Researcher: The target is large ribosomal subunit protein bL25, and the binder is a nanobody.

Target sequence: MTIEIQAQQRADQGSSASRRLRRAGVVPGVVYGAGKAAVAISFDHNTLYYALQKEGFHSSILNLVIDGATEQVFVRDVQMHAFKPQVQHIDFQRVDANTVIEAKVPFKFINGEISPAVKMNGKIIGHLLNAAVVRCLPANLPAAIEVDLSTLVAGESVHLSSIKLPEGVEFASLRSGKDLSVARA

Starting nanobody: QVQLVESGGGLVQAGGSLRLSCTASGRTSNIGAMAWFRQAPGKERDRVSAIHFLFGKTWYHDSVKGRFTISRDNAKNTVYLQMNSLKPEDTAVYYCAAYVFSPRSPGDYDLYWGQGTQVTVSS

A model of the two together, with the target as the first chain:
């Protein structure tokens, strides 16, 4: 099932226009890609936030409706306040089935409670990253990346290079040589 | 209406560890984030750590990075603060807070507080 989200095209741009929109409960955004000009858009904050809570929103192809016209897009980036539950900006990229995309995909941590770190040493596993950027064709975009913590030992970390990915999917940071830590005991 | 109950405070030696818990009850469906604050005697209440419910994004004050870890158990509406390598300057009353969406004002929130739990780190 394809998720639909309503947006309005906006004319105002820039940092002070964006601050005014956010104070009014409106989230500024942009849609770009597929060889078309970028379009500035806006959303009702709470409507957008509720949609973002839906599983798979960040990692699925969406129907973005701008003033009645529908485009297929995916979420490229979501800018959140550091600690308040406020969306500051959202970027969408238009789908092109033959072009590799980069998208931020959440981790789903499983089996931490049965890990040696927890069962034997009473540790709480720290999640250092809750999502990572992947590269893939749009059809291969996963909704989430499972991270199995069942073998994590106290004092050890899980790195991106040790995570099993679906076929056709790679971590963007590994491509650039950065093997980030994802979880630590 | 959200109620927050903290637990896990106490007395600990410097270098030790404590785990704080905060369980939310009541109308919890609109919680967007939870945070830990602390207040030492004679000082203002400072934010220590926060976790977004949306994407699990975490935030830490510079004074606790690498020592404190915030985490969440969605099934129990519980947020934890694992405090390692504790120092005497970490001594404070620790408060749990919840950021709850305001249904009347998009983008706004109400902040709900727990009663606080004392953490004392002896040298």
């Amino acid at each position: 099932m394809t998720i639909e989200i309503q947006a309005q095209q906006r004319a105002d741009q820039g940092s002070s226009a964006s601050r005014r929109l956010r104070r009014a409960g409106v989230v500024p955004g942009v849609v770009y890609g597929a060889g078309k000009a970028a379009v500035a858009i806006s959303f009702d904050h709470n409507t957008l936030y509720y949609a973002l809570q839906k599983e798979g929103f960040h990692s699925s192809i969406l129907n973005l409706v701008i003033d009645g016209a529908t485009e297929q897009v995916f979420v490229r980036d979501v800018q959140m306040h550091a600690f308040k539950p406020q969306v500051q900006h959202i970027d969408f990229q238009r789908v092109d089935a033959n072009t590799v995309i980069e998208a931020k995909v959440p981790f789903k941590f499983i089996n931490g409670e049965i890990s040696p770190a927890v069962k034997m040493n009473g540790k709480i596993i720290g999640h250092l990253l809750n999502a990572a950027v992947v590269r893939c064709l749009p059809a291969n975009l996963p909704a989430a990346i499972e991270v199995d913590l069942s073998t994590l030992v106290a004092g050890e970390s899980v790195h991106l290079s040790s995570i099993k990915l679906p076929e056709g999917v790679e971590f963007a940071s590994l491509r650039s040589g950065k093997d980030l830590s994802v979880a630590r005991a | 209406q959200v109620q927050l109950v903290e637990s896990g405070g106490g007395l600990v030696q410097a270098g030790g560890s404590l785990r704080l818990s905060c369980t939310a009850s009541g109308r919890t469906s609109n919680i967007g984030a939870m945070a830990w604050f602390r207040q030492a005697p004679g000082k203002e209440r400072d934010r220590v750590s926060a976790i977004h419910f949306l994407f699990g994004k975490t935030w830490y004050h510079d004074s606790v990075k690498g020592r404190f870890t915030i985490s969440r158990d969605n099934a129990k509406n519980t947020v934890y603060l694992q405090m390692n390598s504790l120092k005497p300057e970490d001594t404070a009353v620790y408060y749990c807070a919840a950021y709850v969406f305001s249904p009347r004002s998009p983008g706004d929130y109400d902040l709900y507080w727990g009663q606080g739990t004392q953490v004392t780190v002896s040298s």

How does the starting design sit?

Modeller: Every structure and binding effect here comes from computation, not measurement. Numbering is sequential along each chain, not an antibody scheme.

The nanobody gathers around a target loop running from His81 to Val87. Binder Arg47, Ala50, His52 and Trp59 meet target Phe83, while binder Ala33, Tyr99, Phe101 and Tyr109 surround target Pro85. CDR2 and CDR3 also reach the target helix carrying Asn46 and Tyr49.

Researcher: Binder Ala33, in CDR1, touches target Pro85. Does predicted binding rise after A33V?

Modeller: Yes, it rises, and A33V is carried forward. Valine reaches target Phe83 and Lys84 as well as Pro85, so its branched, nonpolar side chain probably fills space that alanine leaves open. Elsewhere, binder Lys57 gains a hydrogen bond to the backbone of target Met80, and binder His52 loses touch with Phe83.

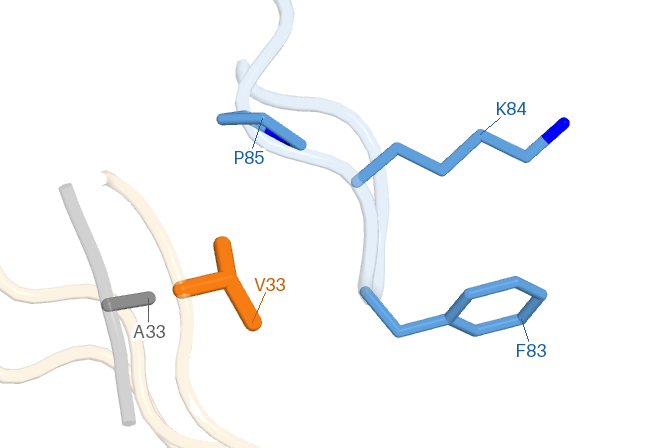
A33V, with the old side chain in gray, the new one in orange, and target Phe83, Lys84 and Pro85 in blue. The close-ups each come from a single predicted structure, whose polar contacts are dashed; some don't hold up in repeat predictions, and the text doesn't count them.

Researcher: Binder His52, in CDR2, touches target Met80 and hydrogen-bonds to the backbone of His81 and Ala82. Say whether H52Q raises binding.

Modeller: It doesn't; predicted binding is flat, so histidine stays. Glutamine keeps target Met80 and bonds to the backbone of His81 and Lys84, apparently an even trade between polar side chains. Binder Phe101 gains target Tyr50, while binder Lys57 loses its bond.

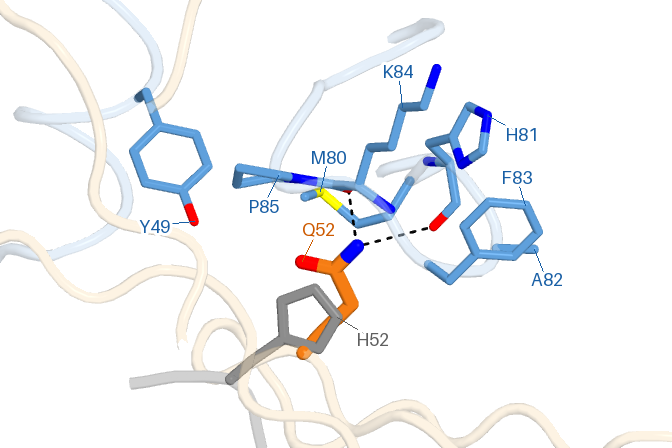
H52Q beside target Met80, His81, Ala82 and Lys84.

Researcher: In CDR3, binder Tyr99 touches target Pro85, binder Ser102 bonds through its backbone to target Asn46, and binder Pro103 grazes that asparagine. Is binding lower or higher after Y99I+S102A+P103R?

Modeller: Lower in the prediction, so the set is dropped. Ile99 meets target Phe83 and Pro85, and Arg103 bonds to target Tyr50, but Ala102 makes no lasting contact. Binder Gly107 also loses its bond to target Asn46. Losing that anchorage may outweigh the gains, though no single mutation can be blamed.

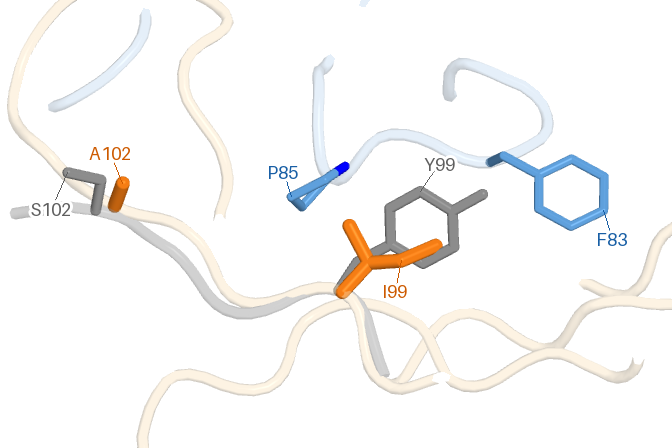
Y99I and S102A with target Phe83 and Pro85, the old binder superimposed on the new pose.

Researcher: Binder His52 contacts target Met80, His81 and Ala82; binder Phe55 touches target His58 and Val78; binder Pro106 rests against target Gly25. Is H52Q+F55L+P106S likely to hurt the interaction?

Modeller: No, it is predicted to help, and all three join A33V. Gln52 bonds to the target backbone at His81 and Lys84, and Leu55 keeps target Val78. Ser106 hydrogen-bonds to target Asp44 and the backbone of His45 and Asn46. Unlike proline, serine can donate hydrogen bonds, which plausibly suits this polar start of the helix, but the trial doesn't isolate its contribution.

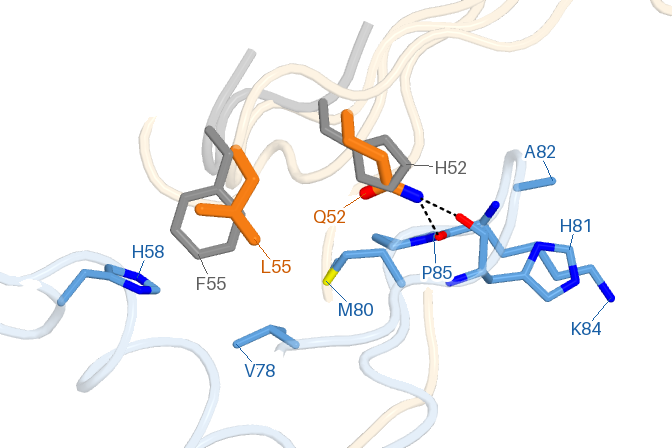
H52Q and F55L with target His58, Val78, Met80, His81 and Lys84.

Researcher: Binder Gly32 now only brushes target Tyr49 and Pro85. What would you expect G32P to do to binding, if anything?

Modeller: Probably nothing; the prediction is about level, and glycine stays. Proline rests more fully against both target residues. However, binder Val33 loses target Phe83 and Lys84, and binder Gln52 loses its bond to Lys84, so the effects may cancel.

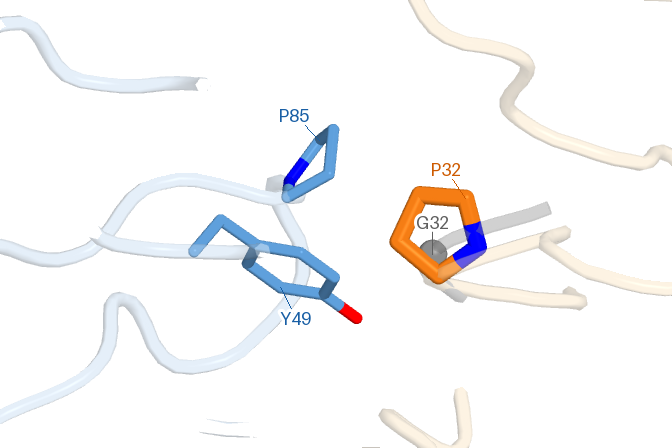
G32P beside target Tyr49 and Pro85.

Researcher: Binder Ala50, in CDR2, lies against target Phe83. Does A50F impair binding?

Modeller: Yes, predicted binding is severely impaired, so alanine stays. The new ring touches target Ala82 and Phe83, but binder Trp59 loses both, and binder Leu55 loses target Val78. There is probably room here only for a small side chain, with a bulky one displacing its neighbours.

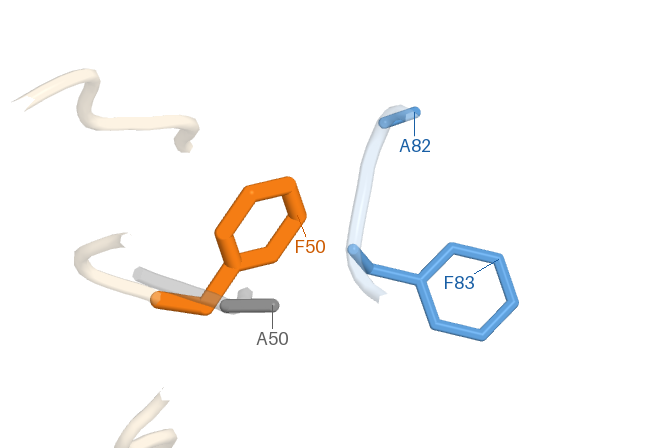
A50F beside target Ala82 and Phe83.

Researcher: Binder Val33 touches target Phe83, Lys84 and Pro85. Determine whether binding rises after V33P.

Modeller: No, it falls sharply in the prediction, and valine stays. Proline keeps only target Pro85. New contacts form with the target helix, but binder Leu55, Gly107 and Tyr109 lose target Val78, Gln86 and Lys84, respectively. Proline's constrained backbone and missing amide hydrogen may change how the nanobody sits on the loop.

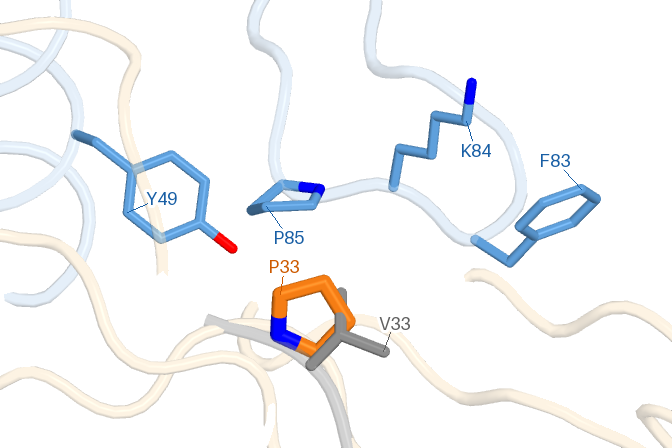
V33P with target Tyr49, Phe83, Lys84 and Pro85, the old binder superimposed on the new pose.

Researcher: Binder Gly32 skims target Tyr49 and Pro85; binder Leu54 nestles among target Tyr49, Leu52, Gln53 and Met80; binder Tyr99 touches target Pro85. Is binding lower or higher after G32I+L54F+Y99R?

Modeller: Predicted binding is far lower, and none is kept. The nanobody can't be placed reliably, so there are no contacts to explain the loss. Crowding from added bulk and a charge beside nonpolar target Pro85 are both possible causes.

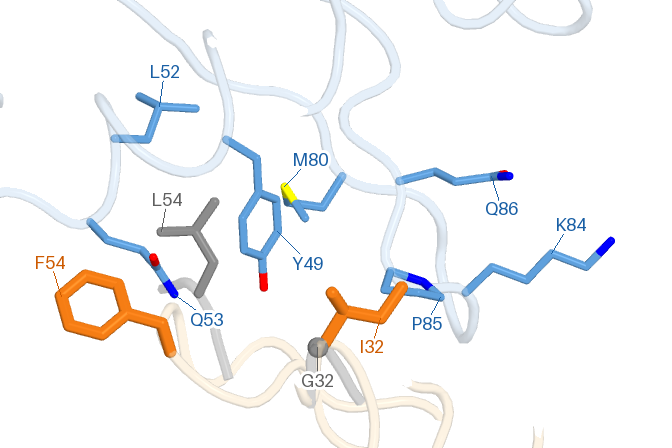
L54F and G32I, overlaid on the earlier design's pose, with target Tyr49, Leu52, Gln53, Met80 and Pro85.

Researcher: Binder Phe101, in CDR3, touches target His45, Tyr49 and Pro85. Is F101L likely to hurt the interaction?

Modeller: No, it should help according to the prediction, and F101L enters the best design so far. Leucine keeps target Tyr49 and Pro85 and exchanges His45 for Tyr50. A smaller, more flexible hydrophobic side chain may fit between helix and loop better than a flat ring.

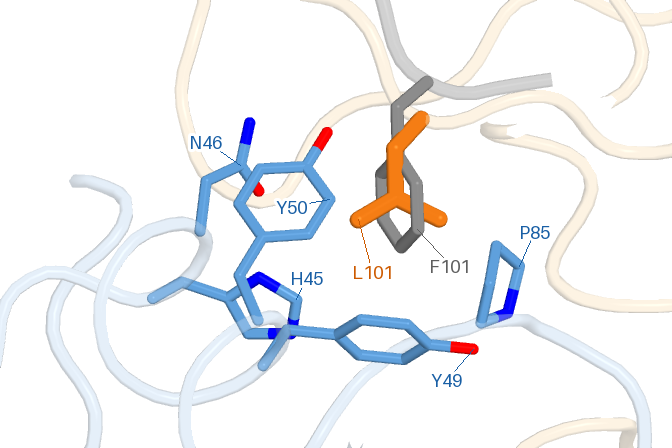
F101L among target His45, Tyr49, Tyr50 and Pro85.

Researcher: Binder Tyr99, Leu101 and Tyr109 all touch target Pro85. Leu101 also meets target Tyr49 and Tyr50, and Tyr109 meets target Lys84. What would you expect from Y99V+L101K+Y109V?

Modeller: Much weaker predicted binding, so the set is dropped. No dependable arrangement emerges from which to read contacts. Removing both rings while adding a charge probably strips the nonpolar cover from target Pro85, but the effects can't be separated.

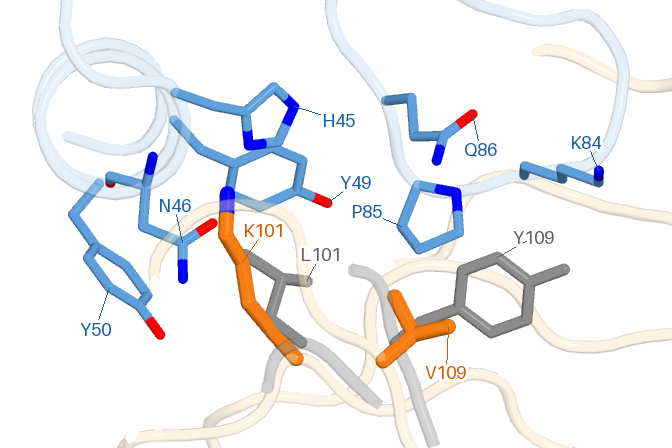
L101K and Y109V, overlaid on the earlier design's pose, with target Tyr49, Tyr50, Lys84 and Pro85.

Researcher: Binder Tyr99 rests against target Pro85. Does Y99W alone impair binding?

Modeller: Yes, modelled binding is impaired, and tyrosine stays. Tryptophan keeps target Pro85, touches Phe83 and bonds to its backbone, yet binder Val33 loses Pro85. The larger ring may intrude on valine's fit, costing more than its added contacts return.

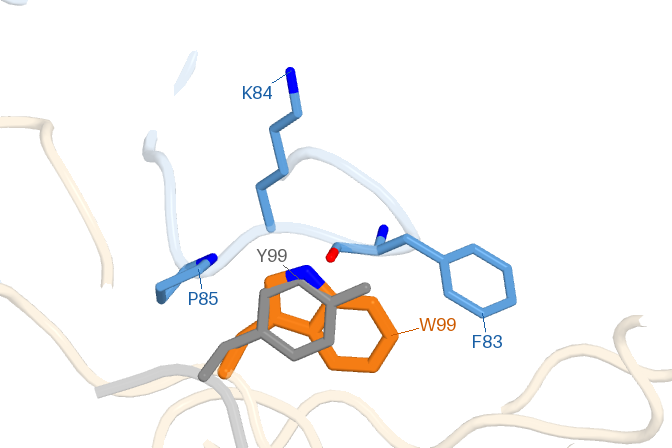
Y99W beside target Phe83, Lys84 and Pro85.

Researcher: Binder Tyr109 lies along target Lys84 and Pro85. Does binding rise after Y109H?

Modeller: No, it stays flat in the prediction, so tyrosine remains. Histidine touches the same target residues, suggesting that a smaller ring covers this surface adequately and the tyrosine hydroxyl is dispensable.

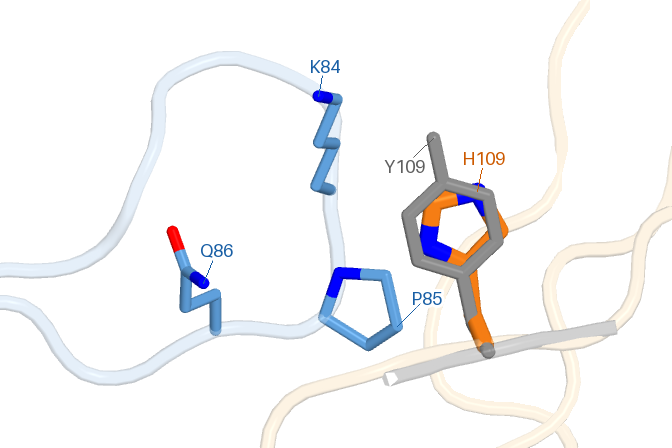
Y109H beside target Lys84, Pro85 and Gln86.

Researcher: Binder Leu101 contacts target Tyr49, Tyr50 and Pro85. Say whether L101Y raises binding.

Modeller: It doesn't; it lowers predicted binding, and leucine stays. Tyrosine touches target His45, Tyr49 and Pro85, as phenylalanine does, and adds a bond to the Pro85 backbone. Both aromatic residues trail leucine, so shape seems to matter more here than an extra hydrogen bond.

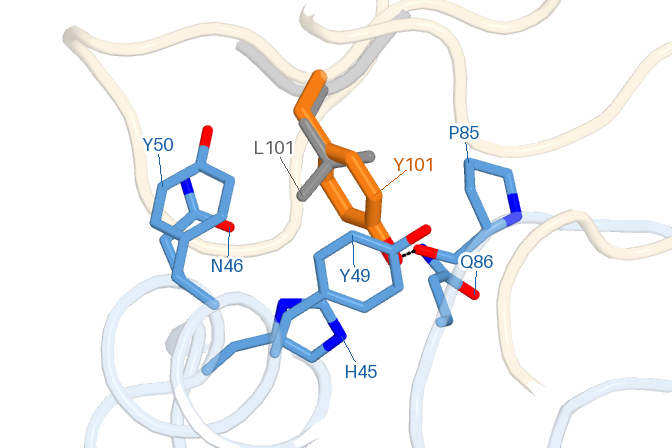
L101Y among target His45, Tyr49, Tyr50 and Pro85.

Researcher: Binder Leu55 touches Val78 and Met80 on a target strand. Is binding lower or higher after the reversal L55F?

Modeller: Neither; it is predicted to be essentially the same, and leucine stays. Phenylalanine adds target Leu52 and His58 without evident benefit. Since H52Q alone is also neutral, P106S becomes the likeliest source of the gain from H52Q+F55L+P106S, although it is never tried alone.

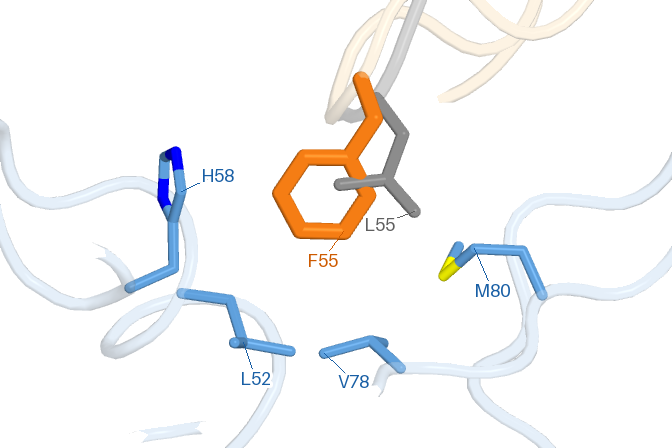
L55F with target Leu52, His58, Val78 and Met80.

Researcher: Binder Leu54 sits among target Tyr49, Leu52, Gln53 and Met80. Is L54S likely to hurt the interaction?

Modeller: Yes, it is predicted to hurt, so leucine stays. Serine keeps only target Tyr49 and Leu52. Binder Gly32 and Gln52 gain hydrogen bonds to that tyrosine, but these apparently can't replace a hydrophobic side chain bridging the target's helix and strand.

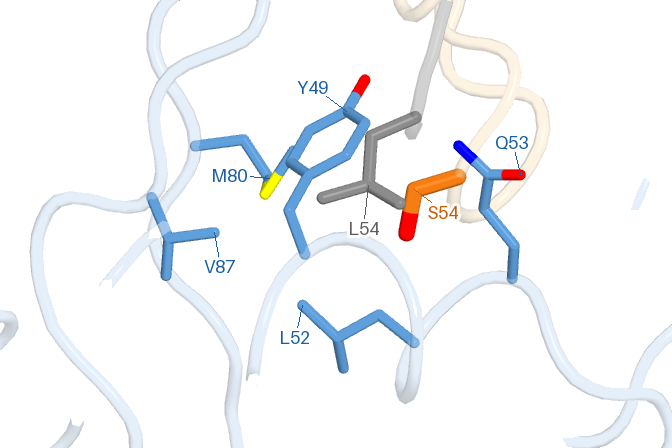
L54S among target Tyr49, Leu52, Gln53 and Met80.

Researcher: Binder Asn30, in CDR1, hydrogen-bonds to target Tyr50. What would you expect N30D to do?

Modeller: Probably nothing; computed binding is about the same, and asparagine stays. Aspartate keeps the bond. Either side chain can accept a hydrogen bond from a tyrosine hydroxyl, and the added charge seems to matter little.

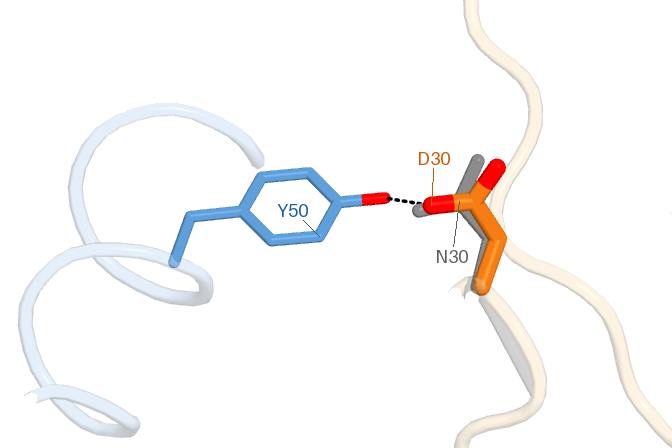
N30D beside target Tyr50.

Researcher: Binder Leu55 lies against target Val78 and Met80. Does L55W impair binding?

Modeller: No; predicted binding is left intact but unimproved, so leucine stays. Tryptophan keeps target Val78, loses Met80 and reaches Leu52 and His58. This position appears roomy enough for hydrophobic side chains of quite different sizes.

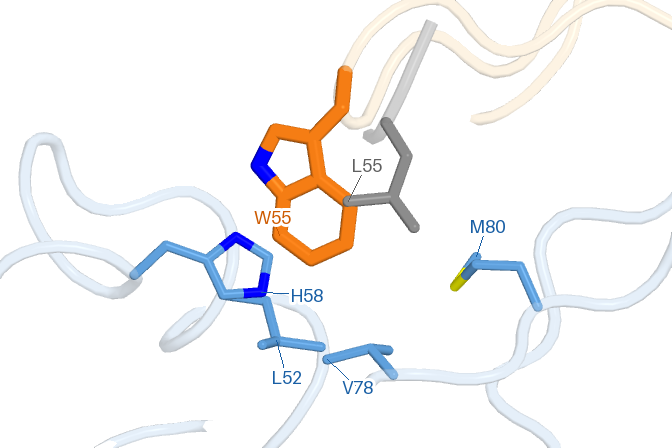
L55W with target Leu52, His58, Val78 and Met80.

Researcher: Which design is best overall?

Modeller: The one carrying A33V+H52Q+F55L+F101L+P106S. It is predicted to bind far better than the start, with moderate confidence in the modelled interface.

Final sequence: QVQLVESGGGLVQAGGSLRLSCTASGRTSNIGVMAWFRQAPGKERDRVSAIQFLLGKTWYHDSVKGRFTISRDNAKNTVYLQMNSLKPEDTAVYYCAAYVLSPRSSGDYDLYWGQGTQVTVSS

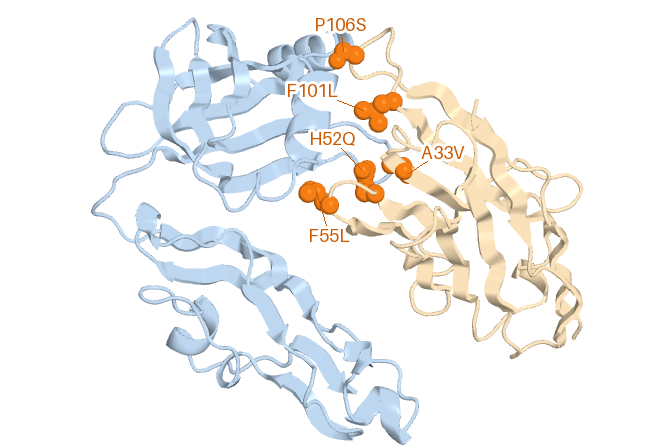
The whole final complex, with the target pale blue, the binder pale orange, and side chains that differ from the start as orange spheres.

Researcher: What does this target want from a binder?

Modeller: The predictions favor a snug, largely nonpolar fit around target Phe83 and Pro85. On the binder, that means valine at 33, a small residue at 50 that leaves room for Trp59, tyrosine at 99, and a ring such as tyrosine or histidine at 109. Against the target helix around Tyr49, they favor leucine at binder positions 54 and 101.

Polar contacts complete the fit. Binder Gln52 or His52 bonds to the target loop's backbone, while binder Ser106 and the backbone of Ser102 and Gly107 engage the region around target Asn46. Binder position 55 accepts leucine, phenylalanine or tryptophan, and position 30 accepts asparagine or aspartate.

The predictions disfavor proline at binder position 33, a bulky ring at 50, serine at 54, tryptophan at 99 and aromatic residues at 101, as well as the combined mutations that bring a charge beside target Pro85. They give little reward for new contacts that cost neighbouring residues their hold on the target loop.